We began with a 74-residue minibinder that lay against a lipocalin from the tick Rhipicephalus, pairing its first strand with a target strand and resting a helix across the adjoining sheet.

The target sequence: MARFLCTYEPIWLYNTTASADRKCEVDEMKMINRLSVILMRSYYENGRKVSAYIQGTFDSSDRKRMFITIPSAAKAIVQSVTEDLMYLSKRLRCAVVRITVLPGLQAAGPEIIYDLRVRNFSLSRGPSKGCKNKFAKLATRSSRIYESKCQDILSTKIEQQLIIQGKEVPRNDHLR

The starting binder: MVILDGDQPEVLTVELDSEEMAKEFLSILRSFLRDYKEYLGPDWKITLESERSKDKDGNRIVIIHIDIRRKDDN

The predicted pose of the binder on its target:
Amino acid sequence: MARFLCTYEPIWLYNTTASADRKCEVDEMKMINRLSVILMRSYYENGRKVSAYIQGTFDSSDRKRMFITIPSAAKAIVQSVTEDLMYLSKRLRCAVVRITVLPGLQAAGPEIIYDLRVRNFSLSRGPSKGCKNKFAKLATRSSRIYESKCQDILSTKIEQQLIIQGKEVPRNDHLR
Amino acid sequence: MVILDGDQPEVLTVELDSEEMAKEFLSILRSFLRDYKEYLGPDWKITLESERSKDKDGNRIVIIHIDIRRKDDN
Repeated sequence: MARFLCTYEPIWLYNTTASADRKCEVDEMKMINRLSVILMRSYYENGRKVSAYIQGTFDSSDRKRMFITIPSAAKAIVQSVTEDLMYLSKRLRCAVVRITVLPGLQAAGPEIIYDLRVRNFSLSRGPSKGCKNKFAKLATRSSRIYESKCQDILSTKIEQQLIIQGKEVPRNDHLR
Repeated sequence: MVILDGDQPEVLTVELDSEEMAKEFLSILRSFLRDYKEYLGPDWKITLESERSKDKDGNRIVIIHIDIRRKDDN
């Protein structure tokens, strides 16, 4: 996981099996060490740019796994989010990631999402054959999120809208 | 992007898009540095200071000073 994230390039969500409510989702790495990463995730939701800082902690026993930490002021509901690297292209151009979300109080079982993520300078050629093939094997239904107009989000001023759901204010929507 | 791999002082400038974004970033950064301090061990000191300022164009910014160094030996 860390090898793919250790870049100055924006990392775009190209395809996902999640709902297509978010458009132009992009991750910008802000700080990284051997233990963790801080990134800013941005997307359009209802025509507004939303951004959040996210910490990923690398699993010391499994180099493909990362735990997502949400620094919420409220601790009432904590979702567990884990990312597993399913495929990484040889030149680090793209990756296929499995996201596992355990809902807090809802016992519906874990939600599994597959992402195809692409480094910014690799967008002109698109994801590698290996990335596309791996994603296609895992994804029964998917949505294309990235399009060339998405580049504008990098220069758009951040309009952060805090979304309150239920009694507490979880930031789980920023993690997917 | 800042890569932390040694005992170099780092200065990070973050433009304030909102006070809430700045507080969120500093909260994450404190957790990130606490974990790094535990990894480095007791011979190391990490200090974090932040200040509000303006850039040359008058935009509101936060200047973050990160100081990572070994403690002095006697």

The binder's Val2 and Leu4 made backbone hydrogen bonds along the target strand carrying Lys30 and Ile32. From the helix, Phe25, Ile28, Leu29 and Phe32 covered a largely hydrophobic patch around target Met31, Ile38 and Tyr53. Each trial altered the best design so far, which I will call the reference. All structures and outcomes here were predicted by models, and none was checked by experiment.

The first trial was M21E+D35Q. Binder Met21 had rested on target Ser51 and Tyr53, while Asp35 only grazed target Leu35 and Gln55. The pair came out ahead in the prediction and became the reference. Glu21 hydrogen-bonded to target Tyr53, and Gln35 to target Ser36 and Gln55. Polar bonds flanking the patch probably helped, though this trial could not apportion the credit.

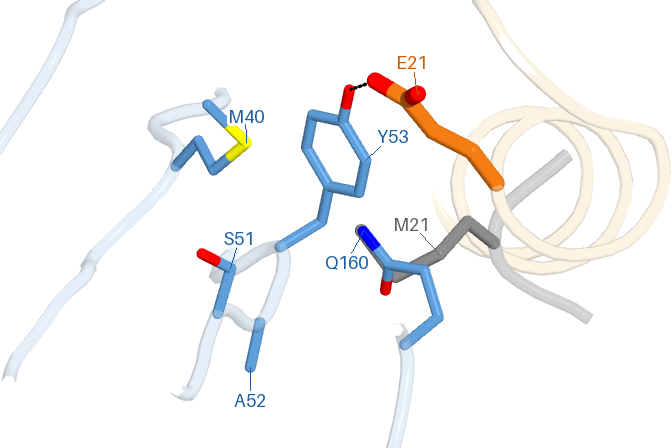
M21E beside target Ser51 and Tyr53, with the old side chain gray, the new one orange and target residues blue. Dashes in these pictures mark polar contacts in a single prediction; some don't hold up in repeat predictions, and the text doesn't count them.

Next came F32M, where the binder's ring touched target Met31 through Asn33 and Ser36 through Ile38. Computed binding went down sharply. Methionine reached the same residues, but the binder shifted, losing hydrogen bonds from its Ser31 to target Gln55 and its Gln35 to target Ser36. A rigid ring apparently seated the helix better than a flexible chain.

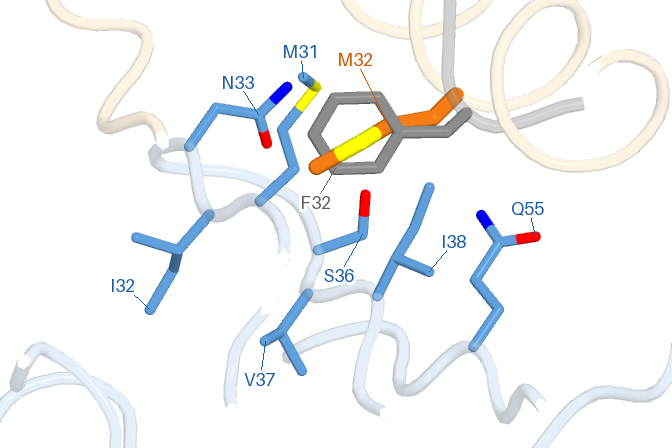
F32M among target Met31, Ile32, Asn33, Ser36, Val37 and Ile38.

M1W+Y39E changed binder Met1, which lay against target Thr7, Tyr8, Met29 and Lys30, and binder Tyr39, which hydrogen-bonded to target Arg34 and touched Leu35. This variant fell far behind in the prediction. It could not be placed reliably, so no contacts showed which substitution was responsible.

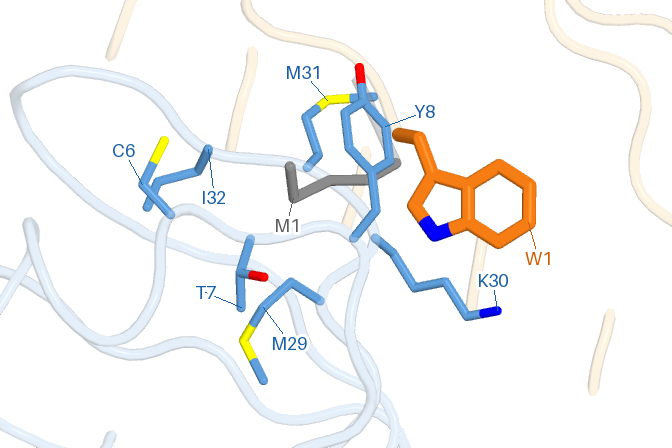
M1W laid onto the earlier pose, near target Thr7, Tyr8, Met29 and Lys30.

Y36I replaced a helix tyrosine that merely brushed target Asn33 and Leu35. It was predicted to destabilize the complex greatly, and no dependable binding position emerged. Such light contacts did not explain the loss; perhaps the branched isoleucine suited the helix poorly.

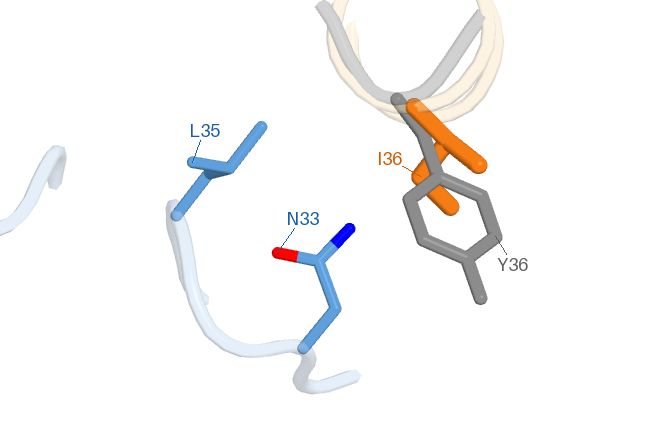
Y36I laid onto the earlier pose, beside target Asn33 and Leu35.

M1D put an acid at the binder's tip, where methionine met target Thr7, Tyr8, Met29 and Lys30. Computed binding was essentially unchanged, and the reference stayed. Asp1 kept target Tyr8 and made a backbone hydrogen bond with Lys30, which may have offset the lost packing.

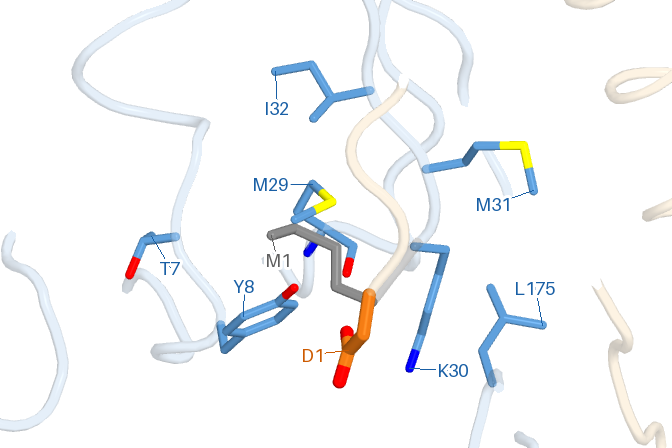
M1D near target Thr7, Tyr8, Met29 and Lys30.

E21Q+R70K altered the glutamate bonded to target Tyr53 and a fourth-strand arginine with no lasting target contact. The modelled interface deteriorated. The binder moved, Gln21 touched Tyr53 without the hydrogen bond, and Lys70 found no partner. The missing bond was a plausible cause, though the two changes could not be separated here.

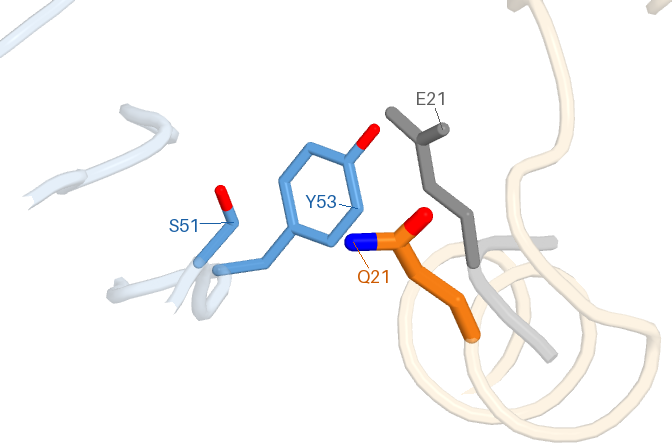
E21Q beside target Ser51 and Tyr53, with the old binder laid onto the new pose.

In E21F+I28M, that same glutamate changed along with binder Ile28, which sat against target Ile38, Tyr53, Ile54 and Gln55. Computed binding dropped steeply. Phe21 lay on target Ser51 and Tyr53 with no hydrogen bond, and Met28 additionally reached target Pro71. The binder shifted and its Ser31 lost the bond to target Gln55, so the added packing seemed a poor trade for polar contacts.

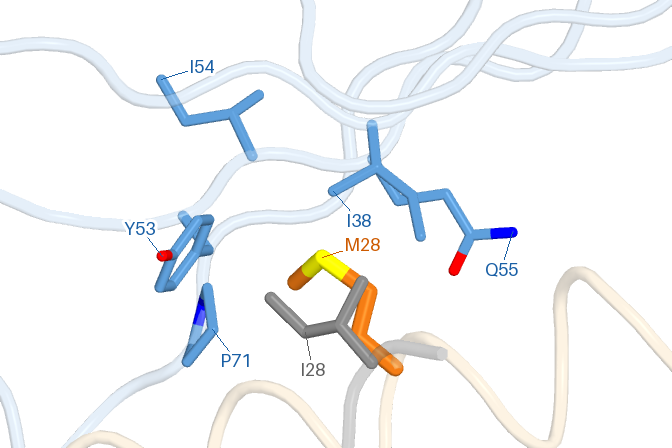
I28M among target Ile38, Tyr53, Ile54, Gln55 and Pro71.

E21Q then appeared alone, exchanging the carboxylate at target Tyr53 for an amide. It came out behind in the prediction. In a shifted pose, Gln21 only skimmed target Ser51 and Tyr53. Since the two side chains are similar in size, the charged one was probably the better acceptor for the tyrosine.

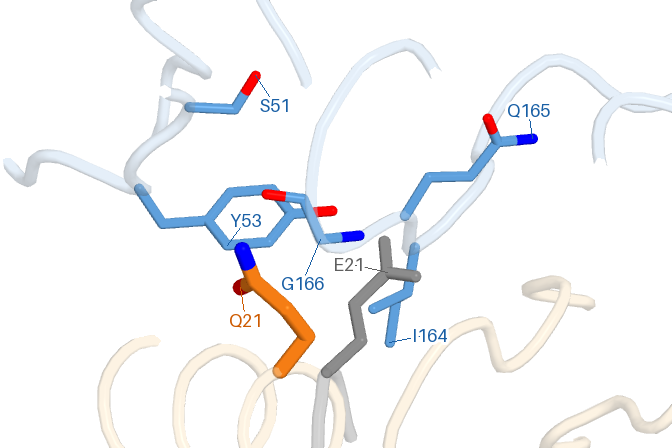
E21Q near target Ser51, Tyr53 and Ile164, with the old binder laid onto the new pose.

R60E reversed a charge on the binder's fourth strand, at a position without steady target contact. Computed binding went up, and this became the reference. The pose shifted, but Glu60 had no steady partner either, so the contacts left the gain unexplained.

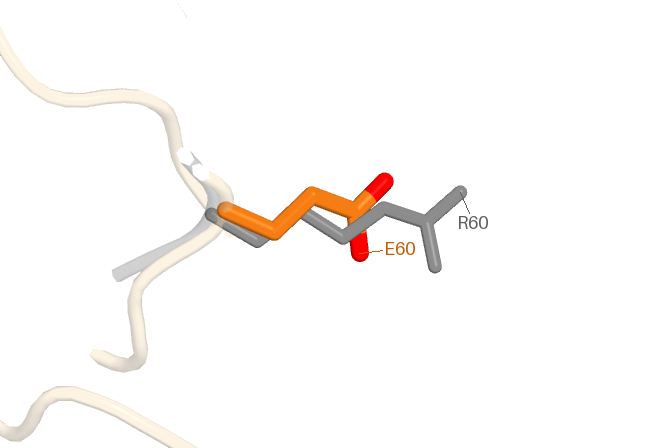
R60E, with no target residue close enough to be drawn.

Q35D restored the original aspartate where the binder's glutamine hydrogen-bonded to target Ser36 and Gln55. The reversal was predicted to destabilize the complex. Asp35 hardly reached target Leu35 and Gln55, and binder Ser31 also lost its bond to Gln55. This isolated a benefit of glutamine, likely its longer reach and ability to donate hydrogen bonds.

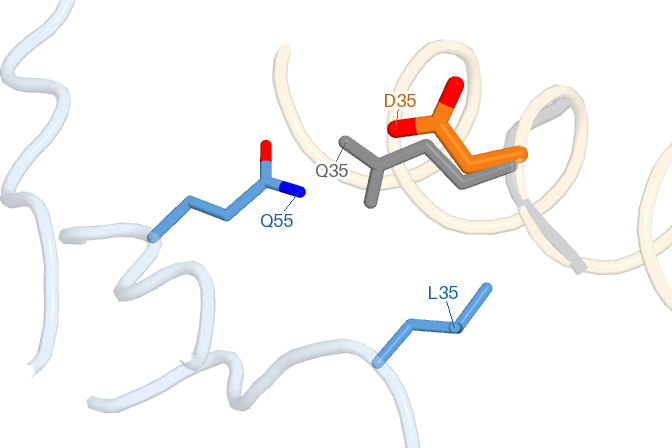
Q35D near target Leu35 and Gln55, with the old binder laid onto the new pose.

On the paired strand, L4F enlarged a leucine that leaned on target Met31 and shared a backbone hydrogen bond with Ile32. Here the modelled interface deteriorated. Phe4 kept that bond but lay against target Asn33 instead, and the pose changed. Leucine probably fitted better against the nonpolar methionine.

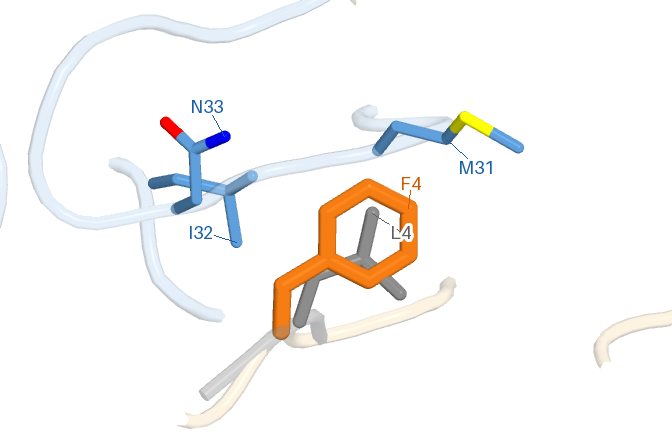
L4F beside target Met31, Ile32 and Asn33.

Y39E, now by itself, replaced the helix tyrosine that bonded to target Arg34 and rested on Leu35. Computed binding went down. Glu39 formed a salt bridge with Arg34 and still touched Leu35, though the binder moved. The charge pair may not have repaid the loss of the ring's broad surface.

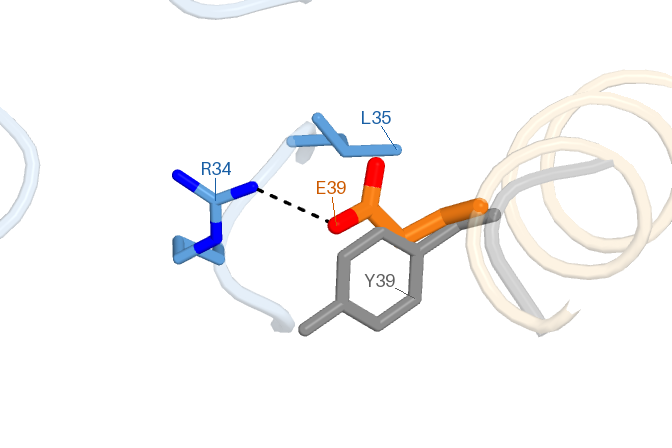
Y39E beside target Arg34 and Leu35.

I28V trimmed one carbon from the helix residue facing target Ile38, Tyr53, Ile54 and Gln55. The modelled interface improved, and valine joined the reference. Val28 traded target Ile54 for Pro71 as the pose adjusted. A smaller side chain may have let the helix settle more comfortably on the sheet.

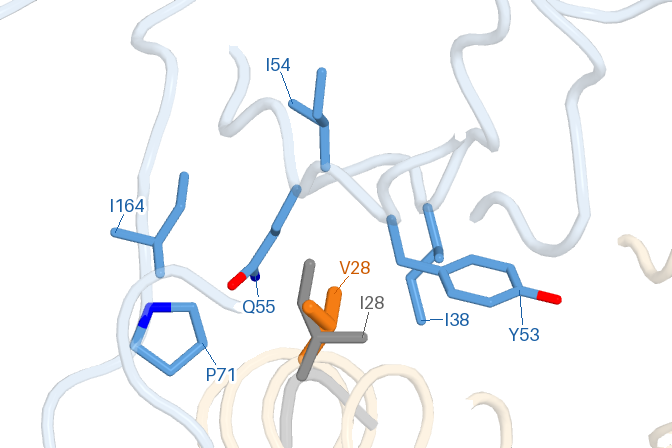
I28V among target Ile38, Tyr53, Ile54, Gln55 and Pro71.

F25M removed the binder ring lying on target Ile38 and Tyr53. In the prediction, it came out behind. Met25 kept both neighbours and added target Leu162 in a shifted pose. As at binder position 32, aromatic shape seemed to matter beyond simply reaching the same residues.

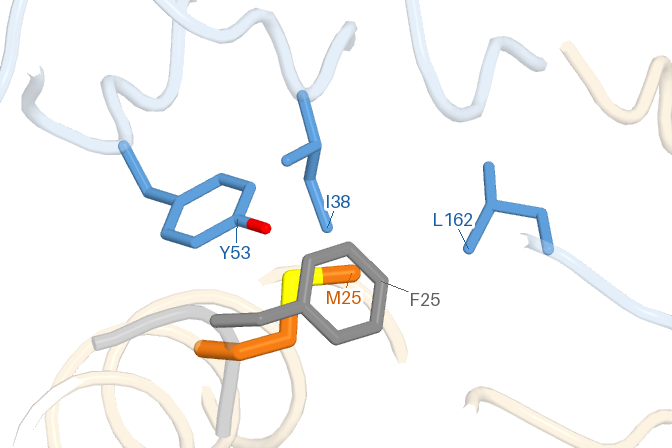
F25M near target Ile38, Tyr53 and Leu162.

E24S shortened a helix glutamate that touched target Tyr53 and hydrogen-bonded to its backbone and to target Gln161. The substitution was predicted to stabilize the complex and was carried forward. Ser24 kept the Gln161 bond and gained one to the backbone of target Leu162, while binder Glu21 picked up Gln161 and Val28 met target Ile54. The small hydroxyl probably let this target loop nestle against the helix.

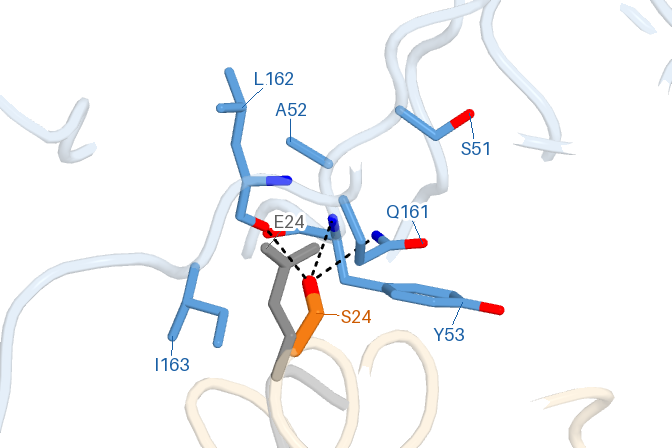
E24S near target Tyr53, Gln161 and Leu162.

E21L placed a hydrophobic side chain where glutamate bonded to target Tyr53 and now also touched Gln161. The modelled interface deteriorated severely. Leu21 retained only packing against Tyr53, and the displaced binder lost contacts at its Met1 and Val2. Nonpolar contact again seemed unable to replace the hydrogen bond.

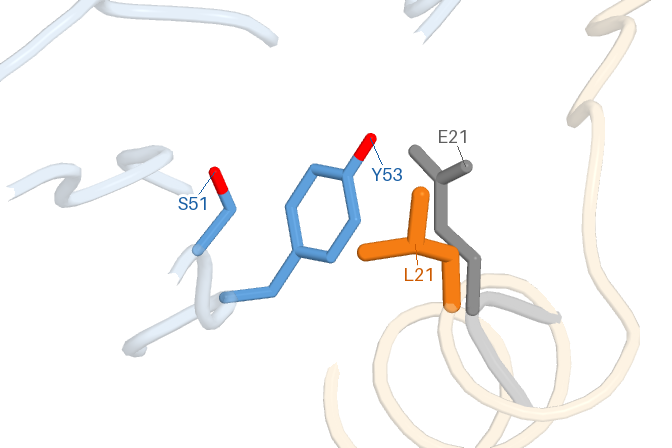
E21L beside target Ser51 and Tyr53, with the old binder laid onto the new pose.

E21Q returned in this newer reference, with the glutamate engaging target Tyr53 and Gln161. Computed binding fell a long way. Gln21 scarcely met target Ser51 and Tyr53, the pose moved, and binder Glu20 and Ser24 lost hold of Gln161. The penalty exceeded the earlier one, perhaps because the glutamate now supported a wider network.

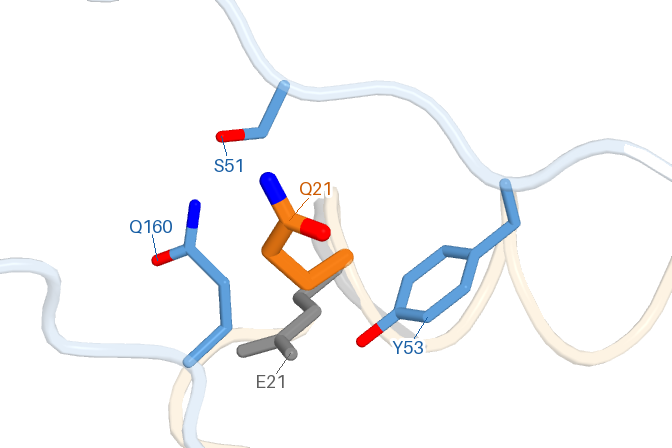
E21Q near target Ser51, Tyr53 and Gln160, with the old binder laid onto the new pose.

The best design therefore carried M21E+E24S+I28V+D35Q+R60E. It came out far ahead of the start in the prediction, with a confidently modelled interface.

Its sequence: MVILDGDQPEVLTVELDSEEEAKSFLSVLRSFLRQYKEYLGPDWKITLESERSKDKDGNEIVIIHIDIRRKDDN

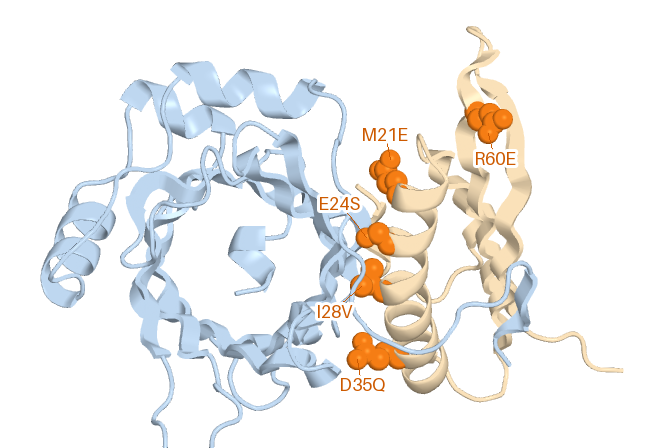
The final complex, with the target pale blue, the binder pale orange and side chains that differ from the start as orange spheres.

So what did this target want? The predictions favored a binder strand paired along target Lys30 to Ile32, with Leu4 against target Met31, and a helix presenting aromatic Phe25 and Phe32 and compact Val28 to the patch around target Ile38. Around that core they favored specific polar partners: Glu21 for target Tyr53, a small Ser24 for the target's Gln161 and Leu162, and Gln35 for target Ser36. They also preferred tyrosines at binder positions 36 and 39 and, for unclear reasons, glutamate at 60, while position 1 tolerated aspartate. The changes to avoid, in these models, were methionine in place of the core rings, phenylalanine at binder position 4, isoleucine at 36, aspartate at 35, glutamate at 39, and the neutral replacements tried for Glu21, even one as similar as glutamine.